Q: The target is an HTH marR-type domain-containing protein from Gemmata, and the binder is an antibody Fv.

Target sequence: MPDQFDTREARTRAVLALLAAKGALSAGRIAAELRTTRDAVTRCLALPLFEPATPGRRTRYQLSEAGRRAVDELTK

Starting design: VH: QVQLQQPGTELVKPGASVKLSCKASGYKSLISLNHWVKQRPGQGLEWIGHILPLIDFTNYNEKFKRMATLTVDKSSSTAYMQLSSLTSEDSAVYYCARDGESGYDFIAYWGQGTSVTVSS VL: EIQMTQTTSSLSASLGDRVTISCRASQDISNALNWYQQKPDGTVKLLIYYASTLDSGVPSRFSGSGSGTDYSLTISNLEQEDIATYFCQQNEFYSTTFGGGTKLEIK

The two are predicted to dock like this:
């Protein structure tokens, strides 16, 4: 599946925005929604902007506190 | 309280385009997804697509990808959907809607819909 | 895409009745199932999200249940204002999809 993002920064911004809007999501759902690869999403999710969500469903990711601050900066 | 204002009706000729508006009042979040949903008379709801205003990111139901274009004017808190090359099959009510602010994945706020009539 | 089936398209019941509306997904949607009410005037409102959580201000006579592929909306003690069409929606898989709707009429 082709990756529609020109840069890693653009993809990271998109993951931040999506998780801010929808809450915790799996890497596969993020990749499908953003029309990018699971591998590219997994690399983004390694950043300190994201963290694993509370147990319950198979591995989902949410914004860390740093991620929430990054979203706040984007809304300025 | 979020409210979404849509014009009540639009009359359009076959082959033409129409741009539907959806003005949000009382709330100007760039984070929540804005959705568009179609309903033909006596039929169910069909998701057309959504836009994530923060980064102007759009996703479309494949059925509508060639005819619908979603945009947002952030300064006026107005979402738009342009529908092109209209036929009588496109006569329907078109709802705009937004996700809730809780971070849960559900459509919390709905406009009253715009009734589009494509007449020859 | 995920198919959402509401087998019953129309349903008649009496005031005070308990009514159950069914919704089946073509594959497991892990409780990412929402219910919406559309009044006869076209007004749409969220009733229930995540299969069983009532939205704020929704009367407690509404309840949601189910898991996996099978979900239900129950209205206990049916009232006149409950005349509406009820839609389920899955939001586990991109692209989100709605059921065909179940129109509820009062006898």
């Amino acid at each position: 599946m082709p990756d529609q993002f020109d840069t890693r920064e653009a993809r990271t911004r998109a993951v931040l925005a999506l998780l801010a809007a929808k809450g915790a999501l799996s890497a596969g759902r993020i990749a499908a929604e953003l029309r990018t690869t699971r591998d590219a999403v997994t690399r983004c999710l390694a950043l300190p902007l994201f963290e694993p969500a509370t147990p319950g469903r198979r591995t989902r990711y949410q914004l860390s506190e740093a991620g929430r601050r990054a979203v706040d900066e984007l809304t300025k | 309280q979020v409210q979404l204002q849509q014009p009540g009706t639009e009359l359009v000729k076959p082959g033409a385009s129409v741009k539907l508006s959806c003005k949000a009042s009382g709330y100007k979040s760039l984070i929540s997804l804005n959705h568009w949903v179609k309903q033909r008379p006596g039929q169910g709801l069909e998701w057309i697509g959504h836009i994530l205003p923060l980064i102007d990111f759009t996703n479309y139901n494949e059925k509508f990808k060639r005819m619908a274009t979603l945009t947002v004017d952030k300064s006026s808190s107005t979402a738009y959907m342009q529908l092109s090359s209209l036929t009588s099959e496109d006569s329907a009510v078109y709802y705009c809607a937004r996700d809730g602010e809780s971070g849960y994945d559900f459509i919390a706020y709905w406009g009253q819909g715009t009734s589009v009539t494509v007449s020859s | 895409e995920i198919q959402m089936t509401q087998t019953t398209s129309s349903l008649s019941a009496s005031l005070g009745d308990r009514v159950t509306i069914s919704c089946r997904a073509s594959q497991d949607i892990s409780n990412a199932l929402n219910w919406y009410q559309q009044k006869p005037d076209g007004t749409v409102k969220l009733l229930i999200y995540y299969a069983s959580t009532l939205d704020s201000g929704v009367p407690s006579r509404f309840s949601g249940s189910g898991s996996g592929t099978d979900y239900s909306l129950t209205i206990s003690n049916l009232e006149q204002e409950d005349i509406a069409t009820y839609f389920c929606q899955q939001n586990e898989f991109y692209s989100t999809t709605f059921g065909g709707g179940t129109k509820l009429e009062i006898k």

How does this design sit?

A: All structures and outcomes here come from computation, not binding measurements. Numbering is sequential along each chain.

Heavy CDR-H2 lays Leu52, Leu54 and Ile55 around the target's helical Ala17, while heavy Phe57 rests against target Gln4, Phe5, Leu34 and Arg35. Heavy Asp105 forms salt bridges with target Lys22 and Arg29, and the light CDR-L3 backbone also hydrogen-bonds to that arginine.

Q: What does heavy Asn59Ala do?

A: It brings a large predicted loss. This CDR-H2 asparagine hydrogen-bonds to target Arg35 and the backbone of Glu33. Alanine lacks the amide, which probably explains why the mutant has no reliable pose. The start remains the incumbent, the best design so far.

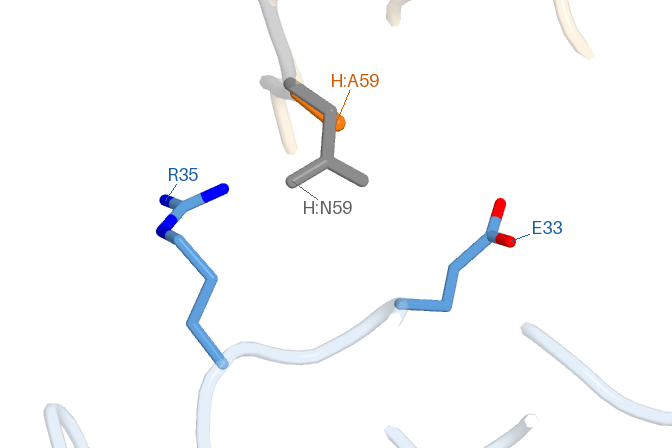
Heavy Asn59Ala is overlaid on the earlier pose by target Glu33 and Arg35, with the old side chain gray, the new orange and target residues blue. Only one of the repeated predictions is pictured each time, with dashes for its possible hydrogen bonds; some don't hold up in repeat predictions, and the text doesn't count them.

Q: And heavy Ile55Met with light Ser30His and Tyr50Phe?

A: The predicted loss is large. Heavy Ile55 sits against target Ala14 and Ala17, whereas light Ser30 only grazes target Arg57 and light Tyr50 has no steady partner. The mutant cannot be placed confidently. Long, flexible methionine may fit the alanine patch poorly, but no swap is isolated.

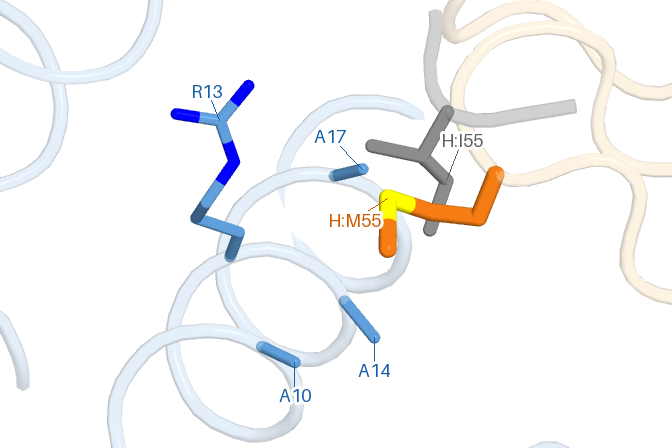
Heavy Ile55Met is shown with target Ala10, Arg13, Ala14 and Ala17.

Q: What about heavy His50Ile, Ile55Gln and Gly103Gln?

A: Together they cause a large predicted loss, leaving the pose uncertain. Heavy His50 originally brushes target Glu33, and heavy Gly103 skims target Ala21 to Gly23. A polar group on the alanine patch or added bulk at the glycine could be responsible.

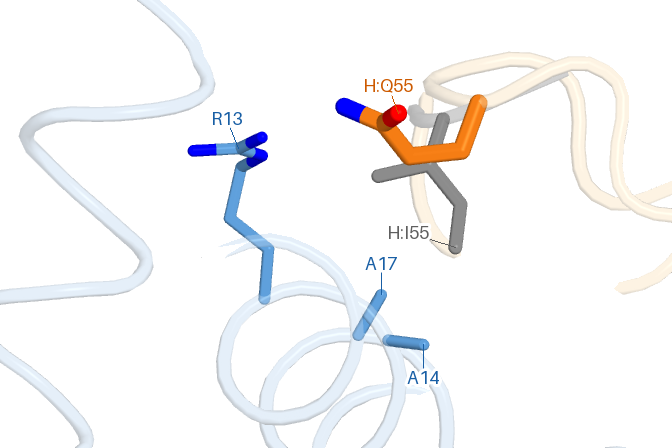
Heavy Ile55Gln is overlaid on the earlier pose by target Arg13, Ala14 and Ala17.

Q: How do heavy Leu54Pro and Asp105Ala fare with light Tyr94Asp?

A: They suffer a large predicted loss. In the incumbent, heavy Leu54 meets target Ala17, Leu74 and Thr75, heavy Asp105 supplies its salt bridges, and light Tyr94 leans on target Glu33. No dependable pose emerges. Proline may distort the loop, alanine cannot pair with a charge, and aspartate could repel Glu33.

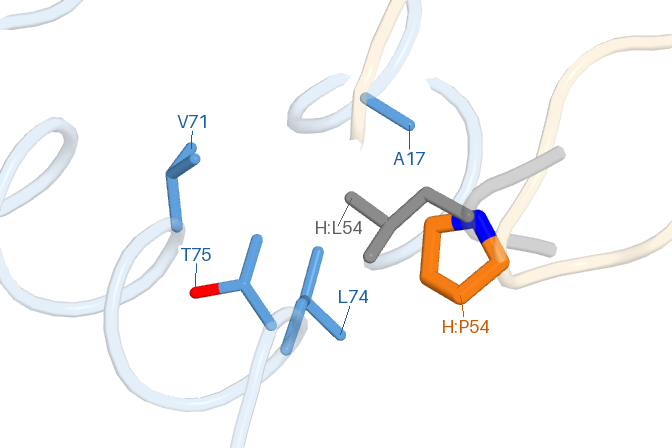
Heavy Leu54Pro appears with target Ala17, Val71, Leu74 and Thr75.

Q: What of light Glu92Gln alone?

A: The result is a large predicted loss. This CDR-L3 glutamate bonds to target Arg29 through its backbone, as glutamine also could, so that contact doesn't explain the mutant's uncertain placement. The negative charge may matter near this basic surface.

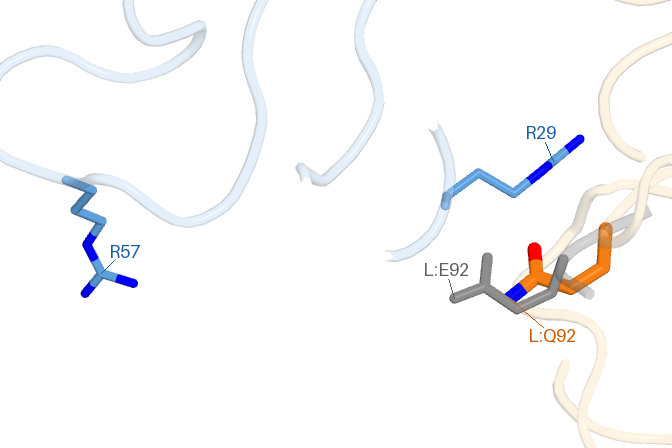
Light Glu92Gln is shown with target Arg29 and Arg57.

Q: And light Phe93Tyr?

A: It earns a predicted gain and becomes the incumbent. Either ring only brushes target Arg29, so local contacts offer no explanation. Elsewhere, heavy Leu52 now reaches target Leu18.

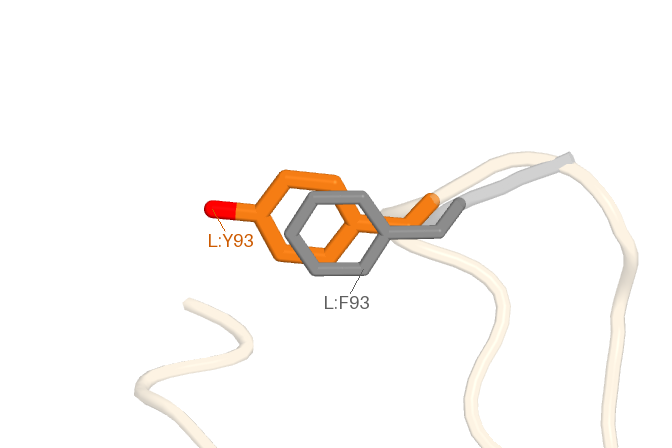
Light Phe93Tyr is shown with no target residue near enough to draw.

Q: What happens with heavy Ile55Leu and Phe57Met plus light Glu92Met?

A: A large predicted loss follows, with no trustworthy pose. The heavy swaps reshape side chains lying against target Ala14, Ala17, Phe5 and Leu34. In this incumbent, light Glu92 also has a salt bridge to target Arg60, which methionine cannot keep. Any of these changes could contribute.

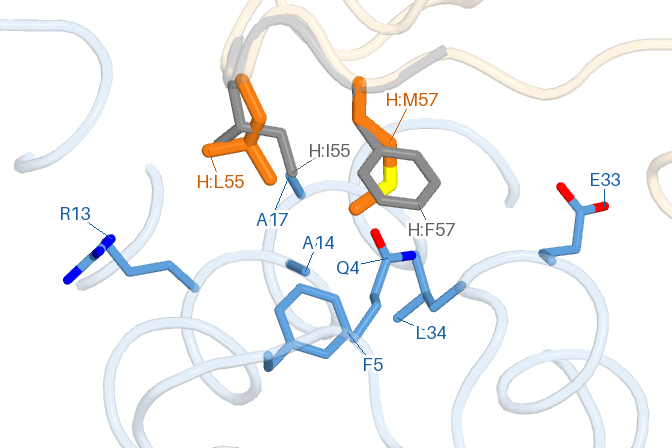
Heavy Ile55Leu and Phe57Met are overlaid on the earlier pose near target Phe5, Ala14, Ala17 and Leu34.

Q: How about heavy Gly103Lys?

A: That mutant shows a large predicted loss. The CDR-H3 glycine lies lightly along target Ala20 to Gly23, while the lysine version has no convincing placement. A long side chain may crowd this spot, as glutamine might have, and its charge could repel target Lys22.

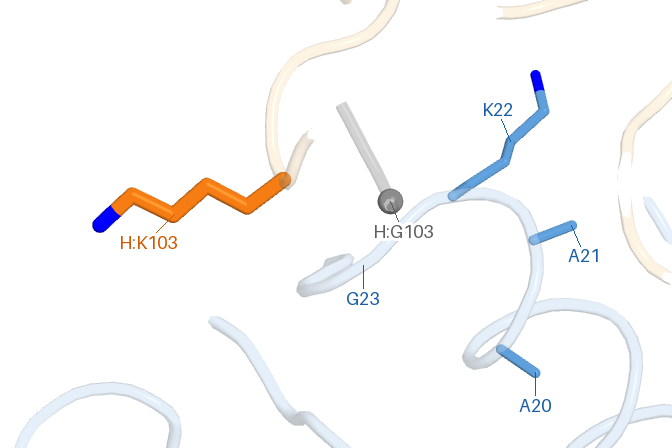
Heavy Gly103Lys is overlaid on the earlier pose by target Ala20, Ala21, Lys22 and Gly23.

Q: What do light Ser30Asp, Asn91Asp and Tyr94Leu do?

A: They deliver a predicted gain, and all are carried forward. In CDR-L1, Asp30 forms a salt bridge with target Arg60, where serine had no steady contact. Light Asp91 keeps the backbone bond to target Arg29 and adds salt bridges to it and Lys22. Light Leu94 rests on target Glu33 as tyrosine did, and heavy His50 and Asn59 gain hydrogen bonds to that glutamate. Charge matching plausibly helps, though no single swap can take the credit.

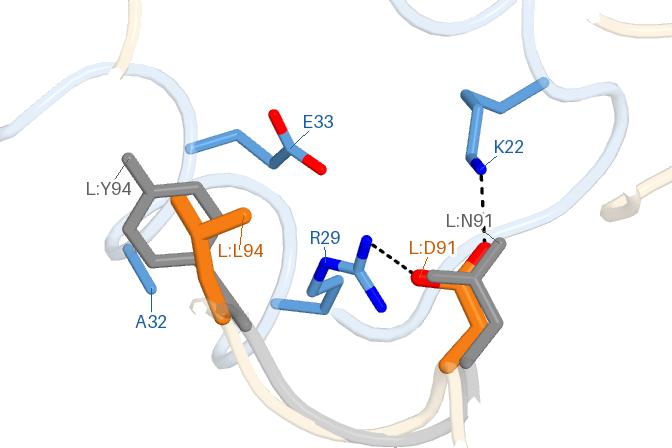
Light Tyr94Leu and Asn91Asp appear with target Lys22, Arg29, Ala32 and Glu33.

Q: And heavy Leu52Phe and Phe57Leu with light Leu94Phe?

A: This set produces a large predicted loss. Heavy Phe52 keeps target Ala17 but trades Leu18 for Ala21. Heavy Leu57 only skims the site phenylalanine filled, and light Phe94 leaves target Glu33 to graze Arg29 and Ala32. Heavy Leu54 also loses its packing, suggesting that the new rings prop the surfaces apart.

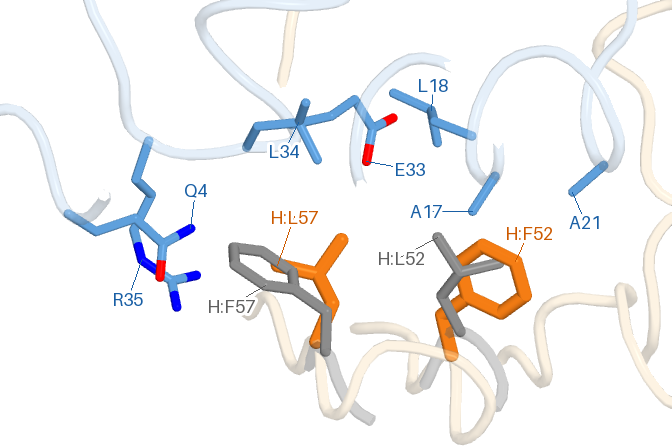
Heavy Phe57Leu and Leu52Phe are shown near target Ala17, Leu18, Ala21 and Leu34.

Q: What does heavy Gly100Asn change?

A: It leads to a large predicted loss. This CDR-H3 glycine has no stable target contact, and asparagine hardly reaches target Ala21. Yet the pose shifts, and light Asp30 and Glu92 lose their salt bridges to target Arg60. Glycine may allow a loop shape that seats both chains.

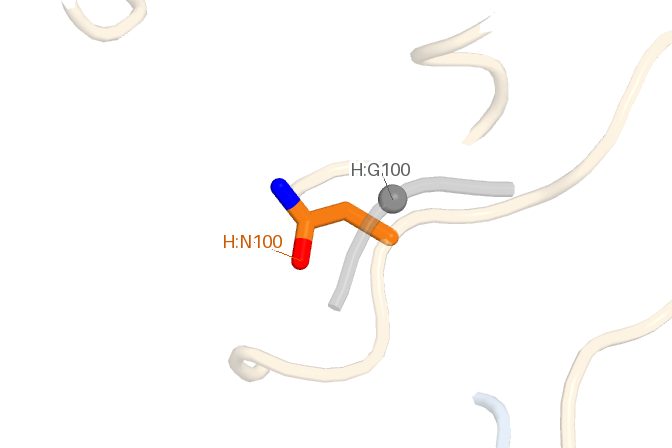
Heavy Gly100Asn appears with no target residue within drawing range.

Q: What about heavy Phe57Leu by itself?

A: Alone it gives a predicted gain and joins the incumbent. Leucine keeps the hydrophobic partners, target Phe5 and Leu34, without the ring's packing against Gln4 and Arg35. Light Leu94 gains target Ala32, while heavy Leu54 loses Ala17 and Leu74. The contacts don't clearly explain the gain, but the earlier loss with this swap evidently involved its companions.

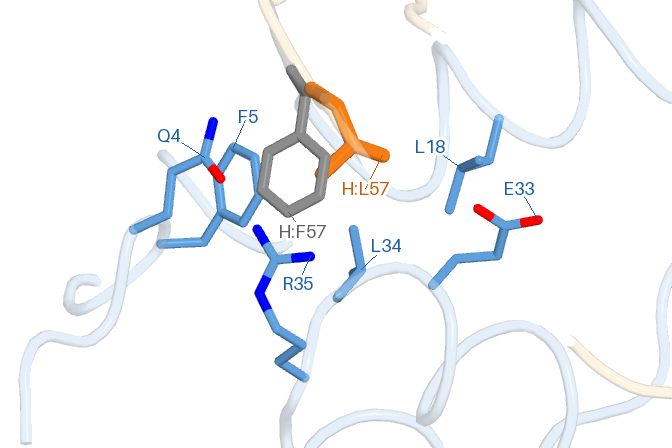
Heavy Phe57Leu is shown near target Gln4, Phe5, Leu34 and Arg35.

Q: And heavy Asn59Arg?

A: The swap incurs a large predicted loss. Asparagine now bonds to both the backbone and side chain of target Glu33, as well as Arg35. With arginine the pose is unresolved. Since alanine also loses, a compact amide seems to suit this site.

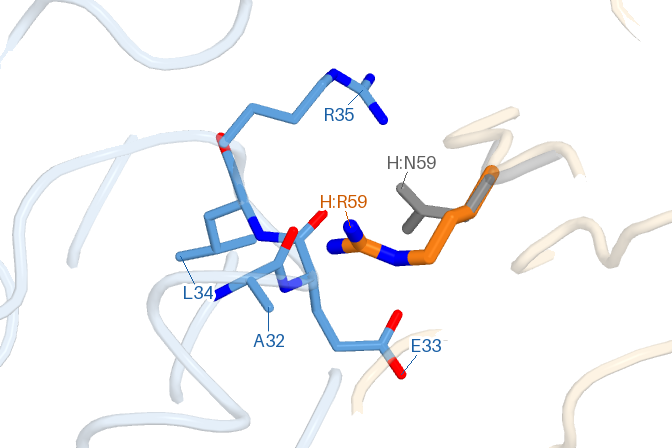
Heavy Asn59Arg is overlaid on the earlier pose by target Ala32, Glu33, Leu34 and Arg35.

Q: How does light Leu94Tyr compare?

A: Restoring tyrosine is a predicted loss, so leucine stays. Both lie against target Ala32 and Glu33. Heavy Leu54 regains target Leu74 and light Tyr93 meets target Arg58, but heavy Asp99 loses a salt bridge to target Lys22, which may outweigh those additions.

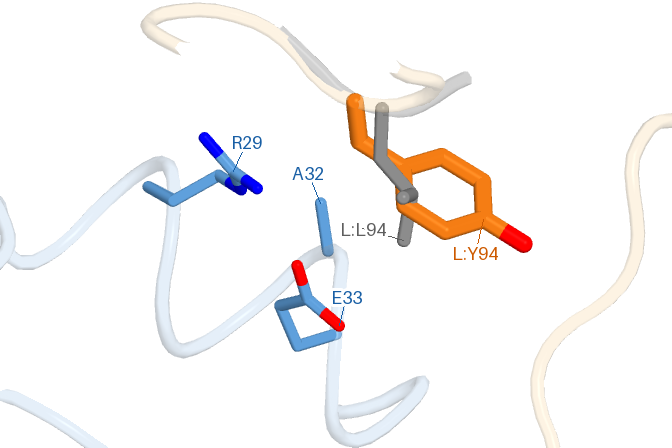
Light Leu94Tyr appears with target Arg29, Ala32 and Glu33.

Q: What of heavy Leu52Arg?

A: A large predicted loss results. Leucine covers target Ala17, whereas the mutant finds no credible pose. Arginine probably brings too much bulk and charge to a nonpolar patch near target Lys22.

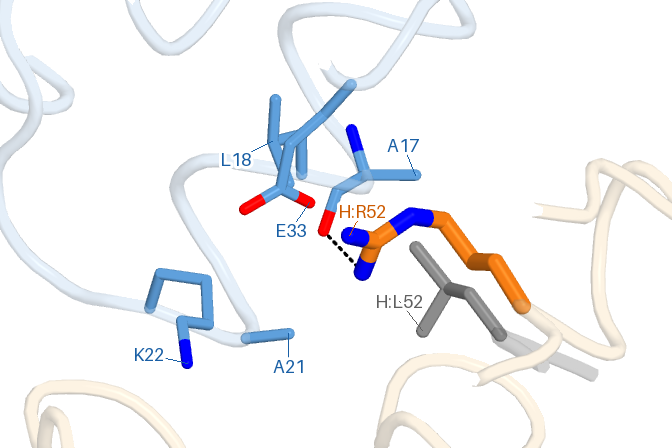
Heavy Leu52Arg is overlaid on the earlier pose near target Ala17, Leu18, Ala21 and Lys22.

Q: And heavy Ser32His, Ile55Val and Thr58Ile?

A: They yield a predicted gain and are kept. Heavy Val55 retains target Ala14 and Ala17, adding packing against Arg13 and a backbone bond to Gln4. Heavy His32 grazes target Ala21, where serine had no steady partner, and heavy Ile58 preserves the backbone bond to target Arg35. Light Leu94 picks up target Arg29, while light Glu92 stops packing against Arg58. Valine may fit more snugly, but its contribution isn't isolated.

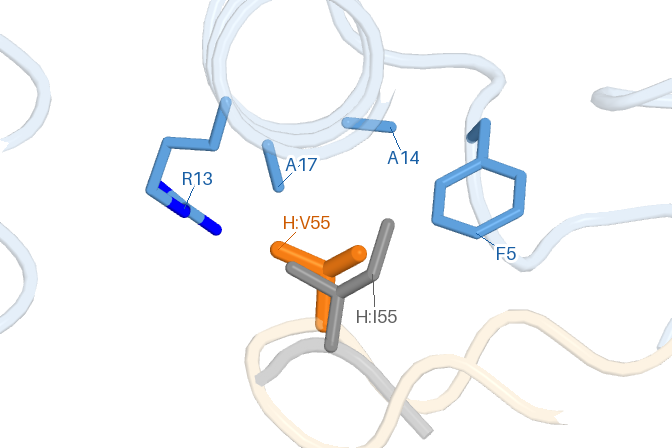
Heavy Ile55Val is shown with target Phe5, Arg13, Ala14 and Ala17.

Q: Which design is best overall?

A: The one carrying heavy Ser32His, Ile55Val, Phe57Leu and Thr58Ile with light Ser30Asp, Asn91Asp, Phe93Tyr and Tyr94Leu. It represents a large predicted gain over the start, with a confidently modelled interface.

Final design: VH: QVQLQQPGTELVKPGASVKLSCKASGYKSLIHLNHWVKQRPGQGLEWIGHILPLVDLINYNEKFKRMATLTVDKSSSTAYMQLSSLTSEDSAVYYCARDGESGYDFIAYWGQGTSVTVSS VL: EIQMTQTTSSLSASLGDRVTISCRASQDIDNALNWYQQKPDGTVKLLIYYASTLDSGVPSRFSGSGSGTDYSLTISNLEQEDIATYFCQQDEYLSTTFGGGTKLEIK

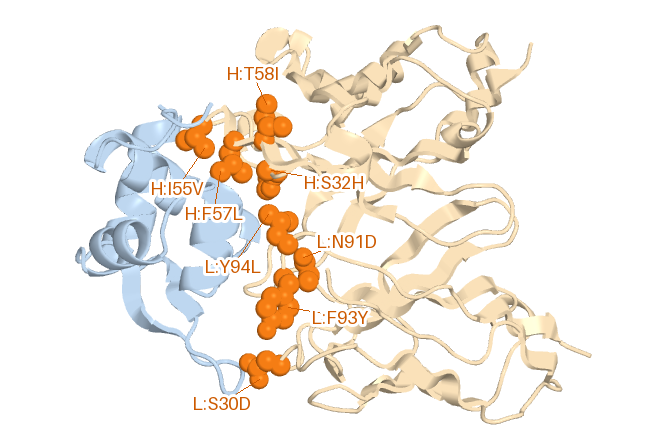
The whole final complex shows the target in pale blue and the binder in pale orange, with side chains changed from the start as orange spheres.

Q: What does this target want from a binder?

A: The predictions favor moderate-sized aliphatic side chains in heavy CDR-H2: Leu52, Leu54 and Val55 around target Ala17, and Leu57 against target Phe5 and Leu34. Beside them, they favor heavy Asn59's amide for bonding to target Glu33 and Arg35.

On the light chain, they favor acidic Asp30, Asp91 and Glu92 facing the target's Lys22, Arg29, Arg58 and Arg60, together with tyrosine at 93 and leucine at 94.

They argue against arginine at heavy 52, replacing heavy Asn59, neutralizing light Glu92, or enlarging heavy Gly100 and Gly103, which appear to matter despite making little direct contact.